Designing an antibody against ribosomal protein bS16

An arginine on a loop of bS16, a protein of the bacterial small ribosomal subunit, sits among side chains from both chains of the starting antibody Fv. All structures and binding effects here are predictions from computer models, not measurements.

The target sequence is: MLRIRLSRHGRKKDPHYRVVVAEKHKAREGRFVEIVGYYNPALKPVRLKLDLDRIEHWVKQGAQPSNTVRVLINKVRQST

The starting design is: VH: QVQLQQPGTDLVKPGASVKLSCKASGYTFTKHDIHWVKQRPGQGLEWIGNIMFRIEYSNQNEKFKNKATLTVDKSSSTAYMHLSSLTSEDSAVYYCAILTRKGDYWGQGTTLTVSS VL: DIVMTQSQKFMSTSVGDRVSVTCKASQNVGRAVAWYQQKPGQSPKALIYSASNRFSGVPDRFTGSGSGTDFTLTISDVQSEDLTEYFCEQEYLTPYTFGGGTKLEIK

Co-folded model of the target and the binder:
């Protein structure tokens, strides 16, 4: 089953994330079905960029966003 | 099928800048990162960075922060790497690549020679 | 930066043999390792992703294994076209980093 989730990309002192479509079970795989966004919570302002069209596509195909990703999607939609 | 087209060679003088291109062709390509890799004899392979094609976000190796700038042109499906203040240390083969679960697609590489 | 070490720069083998190329990460990278083949004058060709997943079109004689810090590319029934160079690469954290390479040579 596919999920839309954060994947850590930066080091612990410089946390930044990709938003990815991937399997729920496996961490640290290096490759994903698709990368649909970027999230850097350490920046001011926070850097958040999502490909909403691709996220919607995968949700229609049955991929489930994590709770964190749902929050981020809502933030992006409120800003636009 | 995706193909990445790079110019074969470029000869430039020290101190100049160059813009290396990487055109994705065969099919419209939009959902994967373009990675750039430098290869020198004795230095092996070095990852320069990647750029997310659809949302135009890049990550760069800190080593190349002030040397390389990654951009994309979505309308032509072309990624660019601008190299500035060229020295002999920049003489190398530069590859672009798309790295996926279904296959890797590597350009043939651009051989850059920096010579006075 | 995560250092990927291929301790053997050269390995001698014969056609038909079984050979294993090793790669060690300086920290736990999970399964985020790829293996590449590179022939002289050519771009790298990916063989394995996520430590053990063979790409379509890569012969069955290529097998990847390992997780964490220790990774192996095994070539069974070595063919003459396999006598070239192999690199590992970690794709866990940026910057992505490559091993120094291992050249397989005819014995």
């Amino acid at each position: 089953m596919l999920r839309i989730r954060l994947s850590r990309h930066g080091r612990k002192k410089d946390p930044h994330y990709r938003v990815v479509v991937a399997e729920k079970h496996k961490a640290r795989e290096g490759r994903f079905v698709e990368i649909v966004g970027y999230y850097n919570p350490a920046l001011k302002p926070v850097r958040l960029k999502l490909d909403l069209d691709r996220i919607e596509h995968w949700v229609k195909q049955g991929a489930q966003p994590s709770n964190t990703v749902r929050v981020l999607i809502n933030k992006v939609r409120q800003s636009t | 099928q995706v193909q990445l087209q790079q110019p074969g060679t470029d000869l430039v003088k020290p101190g100049a800048s160059v813009k290396l291109s990487c055109k994705a062709s065969g099919y419209t390509f939009t959902k994967h990162d373009i990675h750039w890799v430098k290869q020198r004899p004795g230095q092996g392979l070095e990852w320069i960075g990647n750029i997310m094609f659809r949302i135009e976000y890049s990550n760069q190796n800190e080593k190349f922060k002030n040397k390389a700038t990654l951009t994309v042109d979505k309308s032509s499906s072309t990624a660019y790497m601008h190299l500035s203040s060229l020295t002999s240390e920049d003489s190398a083969v530069y590859y672009c690549a798309i790295l996926t679960r279904k296959g890797d697609y590597w350009g043939q590489g651009t051989t850059l020679t920096v010579s006075s | 930066d995560i250092v990927m070490t291929q301790s053997q720069k050269f390995m001698s083998t014969s056609v038909g043999d079984r050979v294993s190329v090793t790669c060690k990460a300086s920290q736990n990278v999970g399964r985020a390792v790829a293996w590449y083949q590179q022939k002289p004058g050519q771009s790298p060709k990916a063989l394995i992703y996520s430590a053990s997943n063979r790409f379509s079109g890569v012969p069955d004689r290529f097998t990847g294994s390992g997780s964490g810090t220790d990774f192996t590319l095994t070539i069974s029934d070595v063919q003459s076209e396999d006598l070239t160079e192999y690199f590992c690469e970690q794709e866990y954290l940026t910057p992505y980093t490559f091993g120094g390479g291992t050249k397989l040579e005819i014995k």

Numbering runs sequentially along each chain. Residues marked VH or VL are the antibody's, and all others are the target's. Initially, that arginine, Arg31, forms salt bridges with VH Asp104 and VL Glu91, while the neighbouring Arg28 and Glu29 meet VL. Each design is made from, and compared with, the best so far, called the reference.

Does VL tyrosine 96 to serine give the target a stronger partner? No, a far weaker one is predicted. The tyrosine, in CDR-L3, hydrogen-bonds to Arg18 on a target strand. Serine is probably too short to do so, though this design has no reliable pose to inspect.

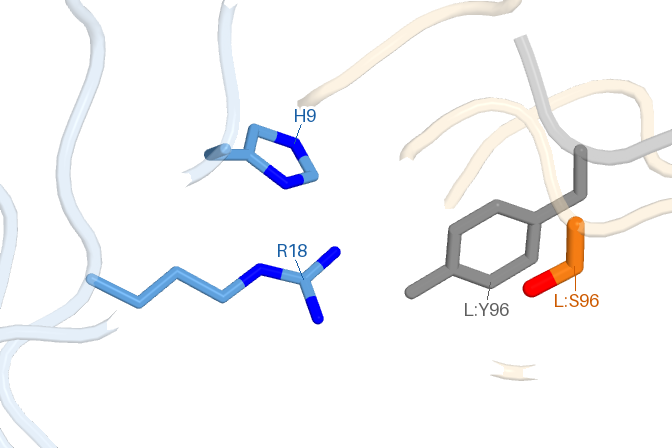
VL tyrosine 96 to serine near His9 and Arg18, with the old side chain gray, the new one orange and target residues blue. Each close-up shows one of several predicted models, with close polar atoms joined by dashes; only those that persist from model to model count as bonds in the text.

Does a design with VH aspartate 33 to asparagine, tyrosine 57 to histidine and threonine 100 to serine hold on more tightly? Seemingly not; its predicted grip loosens greatly. In the reference, these residues respectively graze Ile35, lie against Tyr38 and make a backbone hydrogen bond to Arg31. The model cannot place the new design with confidence, so the cause stays open.

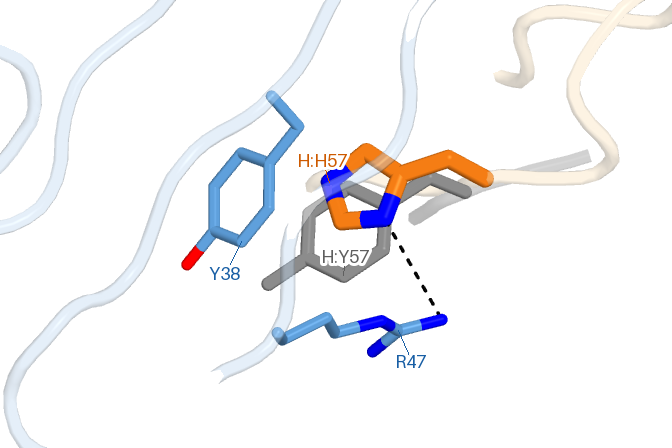
VH tyrosine 57 to histidine near Tyr38 and Arg47.

Is binding tighter or looser after VH leucine 99 to lysine? Tighter, the model predicts. This CDR-H3 leucine only brushes Arg31, whereas lysine rests against it despite their like charges. Elsewhere, VH Asp33 gains a salt bridge with Arg18, and VH Asn59 meets His16. These gains may outweigh the repulsion. This design becomes the reference.

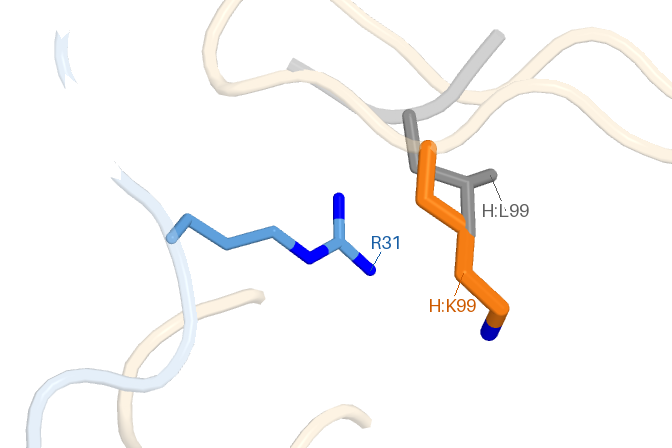
VH leucine 99 to lysine beside Arg31.

How do VH aspartate 33 to tryptophan, arginine 54 to histidine and aspartate 104 to tyrosine affect binding strength? Predicted strength falls sharply. The original residues form salt bridges with Arg18, Asp51 and Arg31, respectively. Trading those charges for rings plausibly costs too much, but no dependable pose emerges and no single substitution can be blamed.

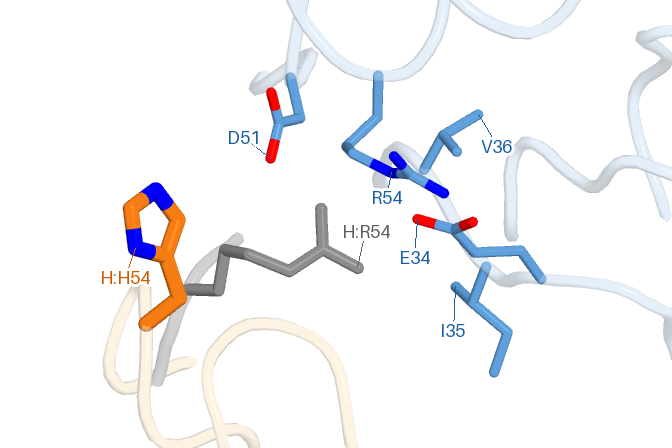
VH arginine 54 to histidine, laid onto the earlier design's pose, near Ile35, Asp51 and Arg54.

Relative to the reference, is the VH tyrosine 57 to tryptophan design a tighter or a looser binder? Looser, by prediction. The larger CDR-H2 ring keeps contact with Tyr38 and adds Arg47, but VH Glu56 loses its backbone hydrogen bond to Arg47. The extra bulk may displace that neighbour.

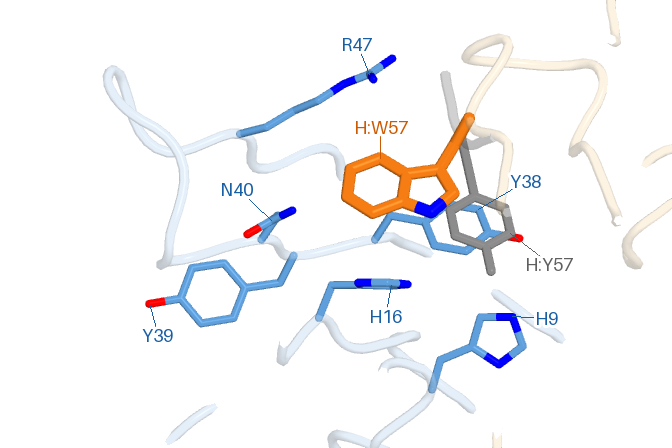
VH tyrosine 57 to tryptophan near Tyr38 and Arg47.

Do VH threonine 28 to alanine, VH lysine 31 to tyrosine and VL leucine 93 to glutamate make a stronger partner? Yes, a stronger one is predicted. VH position 28 makes no lasting contact either way. VH Lys31 has none in this reference, but tyrosine lies against Glu34 and Arg54 and bonds backbone to backbone with Ile35. VL Leu93 touches Arg8, His9 and Arg11, while glutamate keeps the Arg11 contact and forms a salt bridge with Arg8. An acid suits this basic patch, though the credit cannot be divided. All three substitutions carry forward.

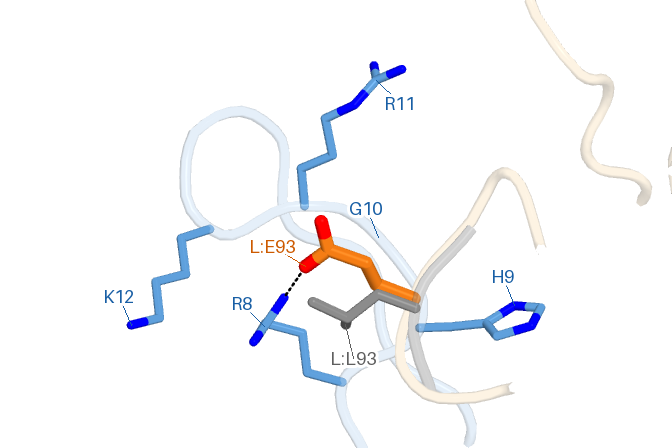
VL leucine 93 to glutamate near Arg8, His9 and Arg11.

Is the target held more tightly with VH isoleucine 55 to phenylalanine, VH lysine 99 to phenylalanine and VL glycine 30 to proline? Seemingly not; the modelled grip loosens. VH Phe55 gives up Ile35 while reaching Tyr38, Lys49 and Asp51. VH Phe99 still touches Arg31, now without like charge, and VL Pro30 loses glycine's faint touch on Arg28. The VH Asn59 contact with His16 also goes. Broader packing and less repulsion apparently do not guarantee a gain.

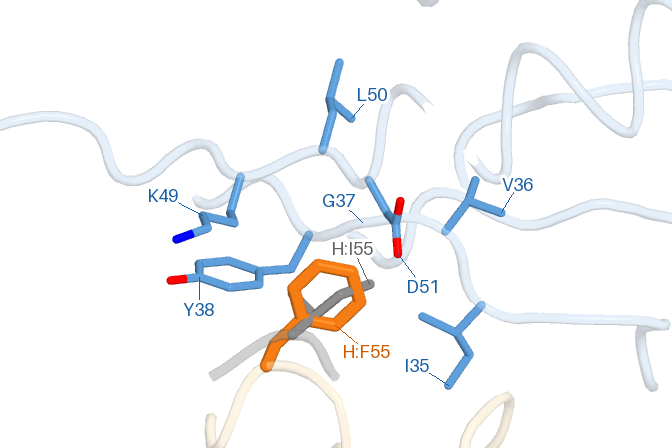
VH isoleucine 55 to phenylalanine near Ile35, Tyr38, Lys49 and Asp51.

Tighter or looser binding after VH arginine 54 to tyrosine, VL serine 50 to alanine and VL tyrosine 96 to alanine? Much looser, in the model. VH Tyr54 swaps the Asp51 salt bridge for a hydrogen bond to that residue's backbone. VL Ala50 still touches Glu29 but loses serine's bond to its backbone, and VL Ala96 loses the bonds to His9 and Arg18. These polar losses probably add up.

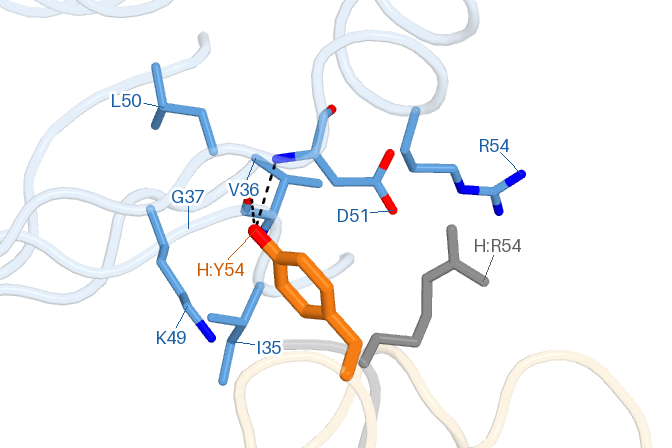
VH arginine 54 to tyrosine near Asp51 and Arg54.

What impact do VH arginine 101 to glycine, VH aspartate 104 to phenylalanine and VL tyrosine 49 to aspartate have? Computed binding strength drops steeply. The VH substitutions remove salt bridges to Glu23 and Arg31, along with arginine's packing on Arg31 and Phe32. Glycine makes a backbone bond to Phe32, and VL Asp49 adds a salt bridge to Arg31 where tyrosine only packed, but these apparently cannot replace the CDR-H3 network.

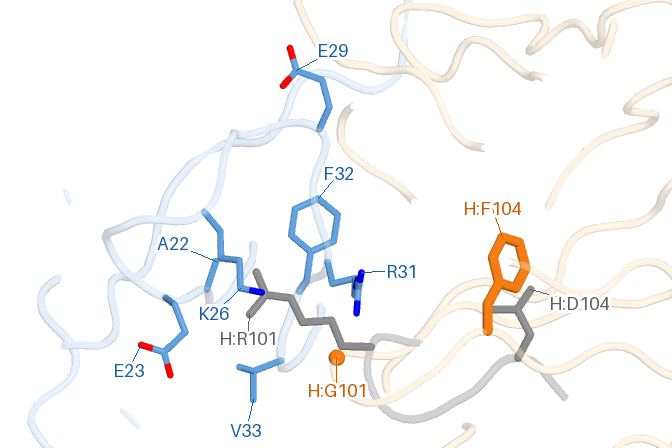
VH arginine 101 to glycine and aspartate 104 to phenylalanine near Glu23, Arg31 and Phe32.

Against the reference, is a design with VH aspartate 33 to leucine, VL tyrosine 92 to phenylalanine and VL tyrosine 96 to phenylalanine tighter or looser? Far looser, as modelled. VH Leu33 touches Ile35 instead of pairing with Arg18. Without their hydroxyls, VL Phe92 loses a hydrogen bond to Arg8, and VL Phe96 those to His9 and Arg18. Leaving Arg18 without these polar partners is a likely cost.

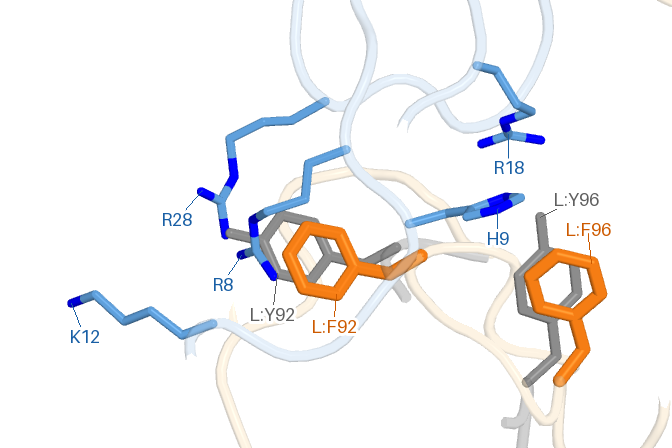
VL tyrosines 92 and 96 to phenylalanine near Arg8, His9, Arg18 and Arg28.

Would VH tyrosine 31 to proline give the target a stronger partner? No, a weaker one is expected. Proline keeps the Glu34 contact but loses both Arg54 and the backbone bond to Ile35. This lone substitution suggests that the CDR-H1 tyrosine contributes in its own right.

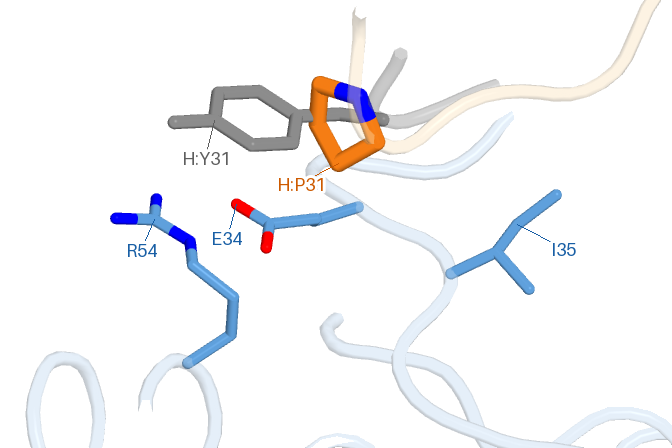
VH tyrosine 31 to proline near Glu34, Ile35 and Arg54.

Does the VH arginine 101 to proline design hold on more tightly? Seemingly not; its predicted grip is much looser. Proline touches Arg31, Phe32 and Val33, but the salt bridge to Glu23 and the hydrogen bond to the Arg31 backbone disappear. Packing alone seems a poor replacement for this long, charged side chain.

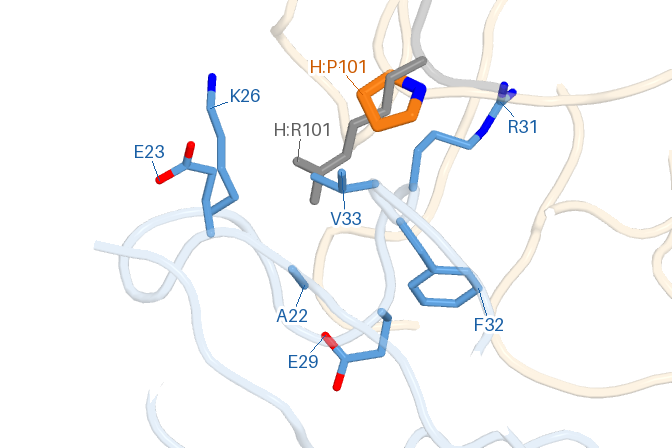
VH arginine 101 to proline near Glu23, Arg31, Phe32 and Val33.

Tighter or looser after VH aspartate 33 to proline, VH serine 58 to proline and VL threonine 94 to aspartate? Tighter, according to the prediction. VH Pro33 leaves Arg18 and rests on Ile35, while VH position 58 stays out of steady contact. VL Asp94 keeps threonine's backbone pairing with His9, bonds to His16 and takes over the salt bridge to Arg18. That handover may explain why losing VH Asp33 is tolerated here. VH Met52 and VH Ile55 gain contact with Tyr38, although VH Tyr31 loses its backbone bond to Ile35. The three substitutions enter the reference together.

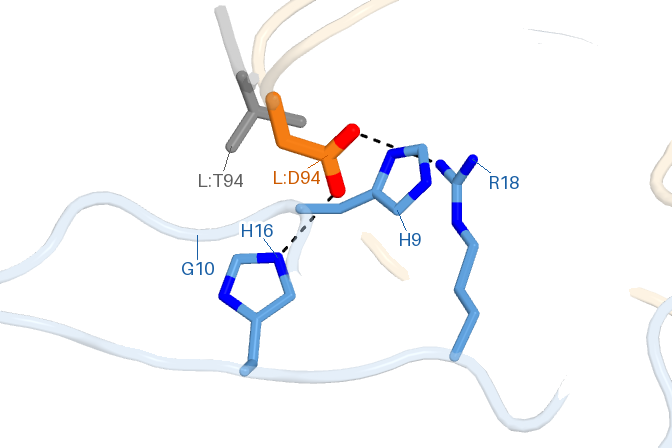
VL threonine 94 to aspartate near His9, His16 and Arg18.

What does VH isoleucine 55 to tyrosine do to binding strength? Predicted strength decreases. Tyrosine retains contact with Val36, Tyr38 and Lys49 and adds hydrogen bonds to the backbone of Val36 and Gly37. However, VH Tyr57 loses Lys49, and VH Arg54 loses the target's Arg54. Like phenylalanine earlier, the ring may unsettle its neighbours.

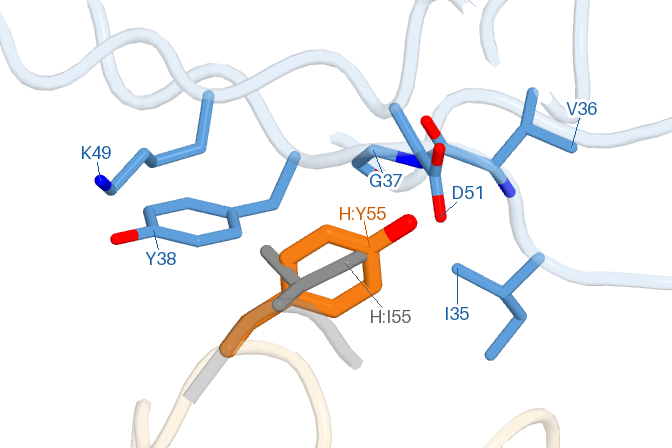
VH isoleucine 55 to tyrosine near Val36, Gly37, Tyr38 and Lys49.

Compared with the reference, does the VH arginine 54 to phenylalanine design bind more tightly or more loosely? More loosely, the model suggests. The ring lies against Lys49, Leu50 and Asp51 but cannot form arginine's salt bridge with Asp51. That loss, shared with the tyrosine version, probably matters, as may the contacts VH Ile55 loses with Val36 and Lys49.

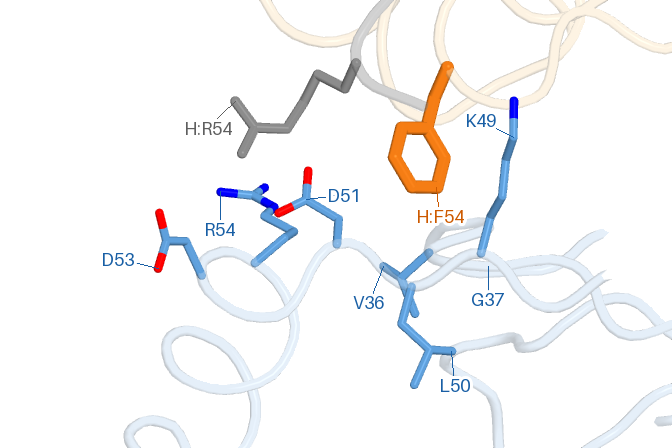
VH arginine 54 to phenylalanine near Lys49, Leu50 and Asp51.

The best design overall carries VH Ala28, Tyr31, Pro33, Pro58 and Lys99 with VL Glu93 and Asp94. It is predicted to bind far better than the start, through a confidently modelled interface.

Its sequence is: VH: QVQLQQPGTDLVKPGASVKLSCKASGYAFTYHPIHWVKQRPGQGLEWIGNIMFRIEYPNQNEKFKNKATLTVDKSSSTAYMHLSSLTSEDSAVYYCAIKTRKGDYWGQGTTLTVSS VL: DIVMTQSQKFMSTSVGDRVSVTCKASQNVGRAVAWYQQKPGQSPKALIYSASNRFSGVPDRFTGSGSGTDFTLTISDVQSEDLTEYFCEQEYEDPYTFGGGTKLEIK

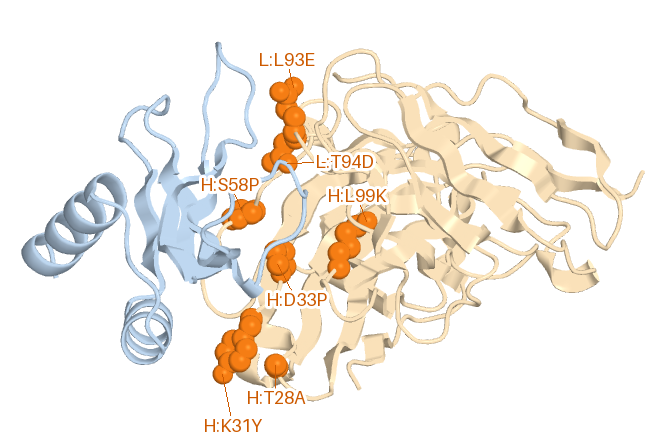
The whole final complex, with the target pale blue, the antibody pale orange and side chains that differ from the start as orange spheres.

The predictions favor a binder that answers this target's charges. Arg31 is best met by the acids VH Asp104 and VL Glu91, with VH Lys99 alongside despite its charge. The basic patch around Arg8 and Arg18 suits acids at VL 93 and 94 and a tyrosine hydroxyl at VL 96. Glu23 and Asp51 call for arginines at VH 101 and 54. Along the strand from Glu34 to Tyr38, the models favor tyrosines at VH 31 and 57 and a compact isoleucine at VH 55. They disfavor rings at VH 54 or 55, tryptophan at VH 57, proline at VH 31 or 101, and removing a salt bridge when nothing suitably placed takes it over.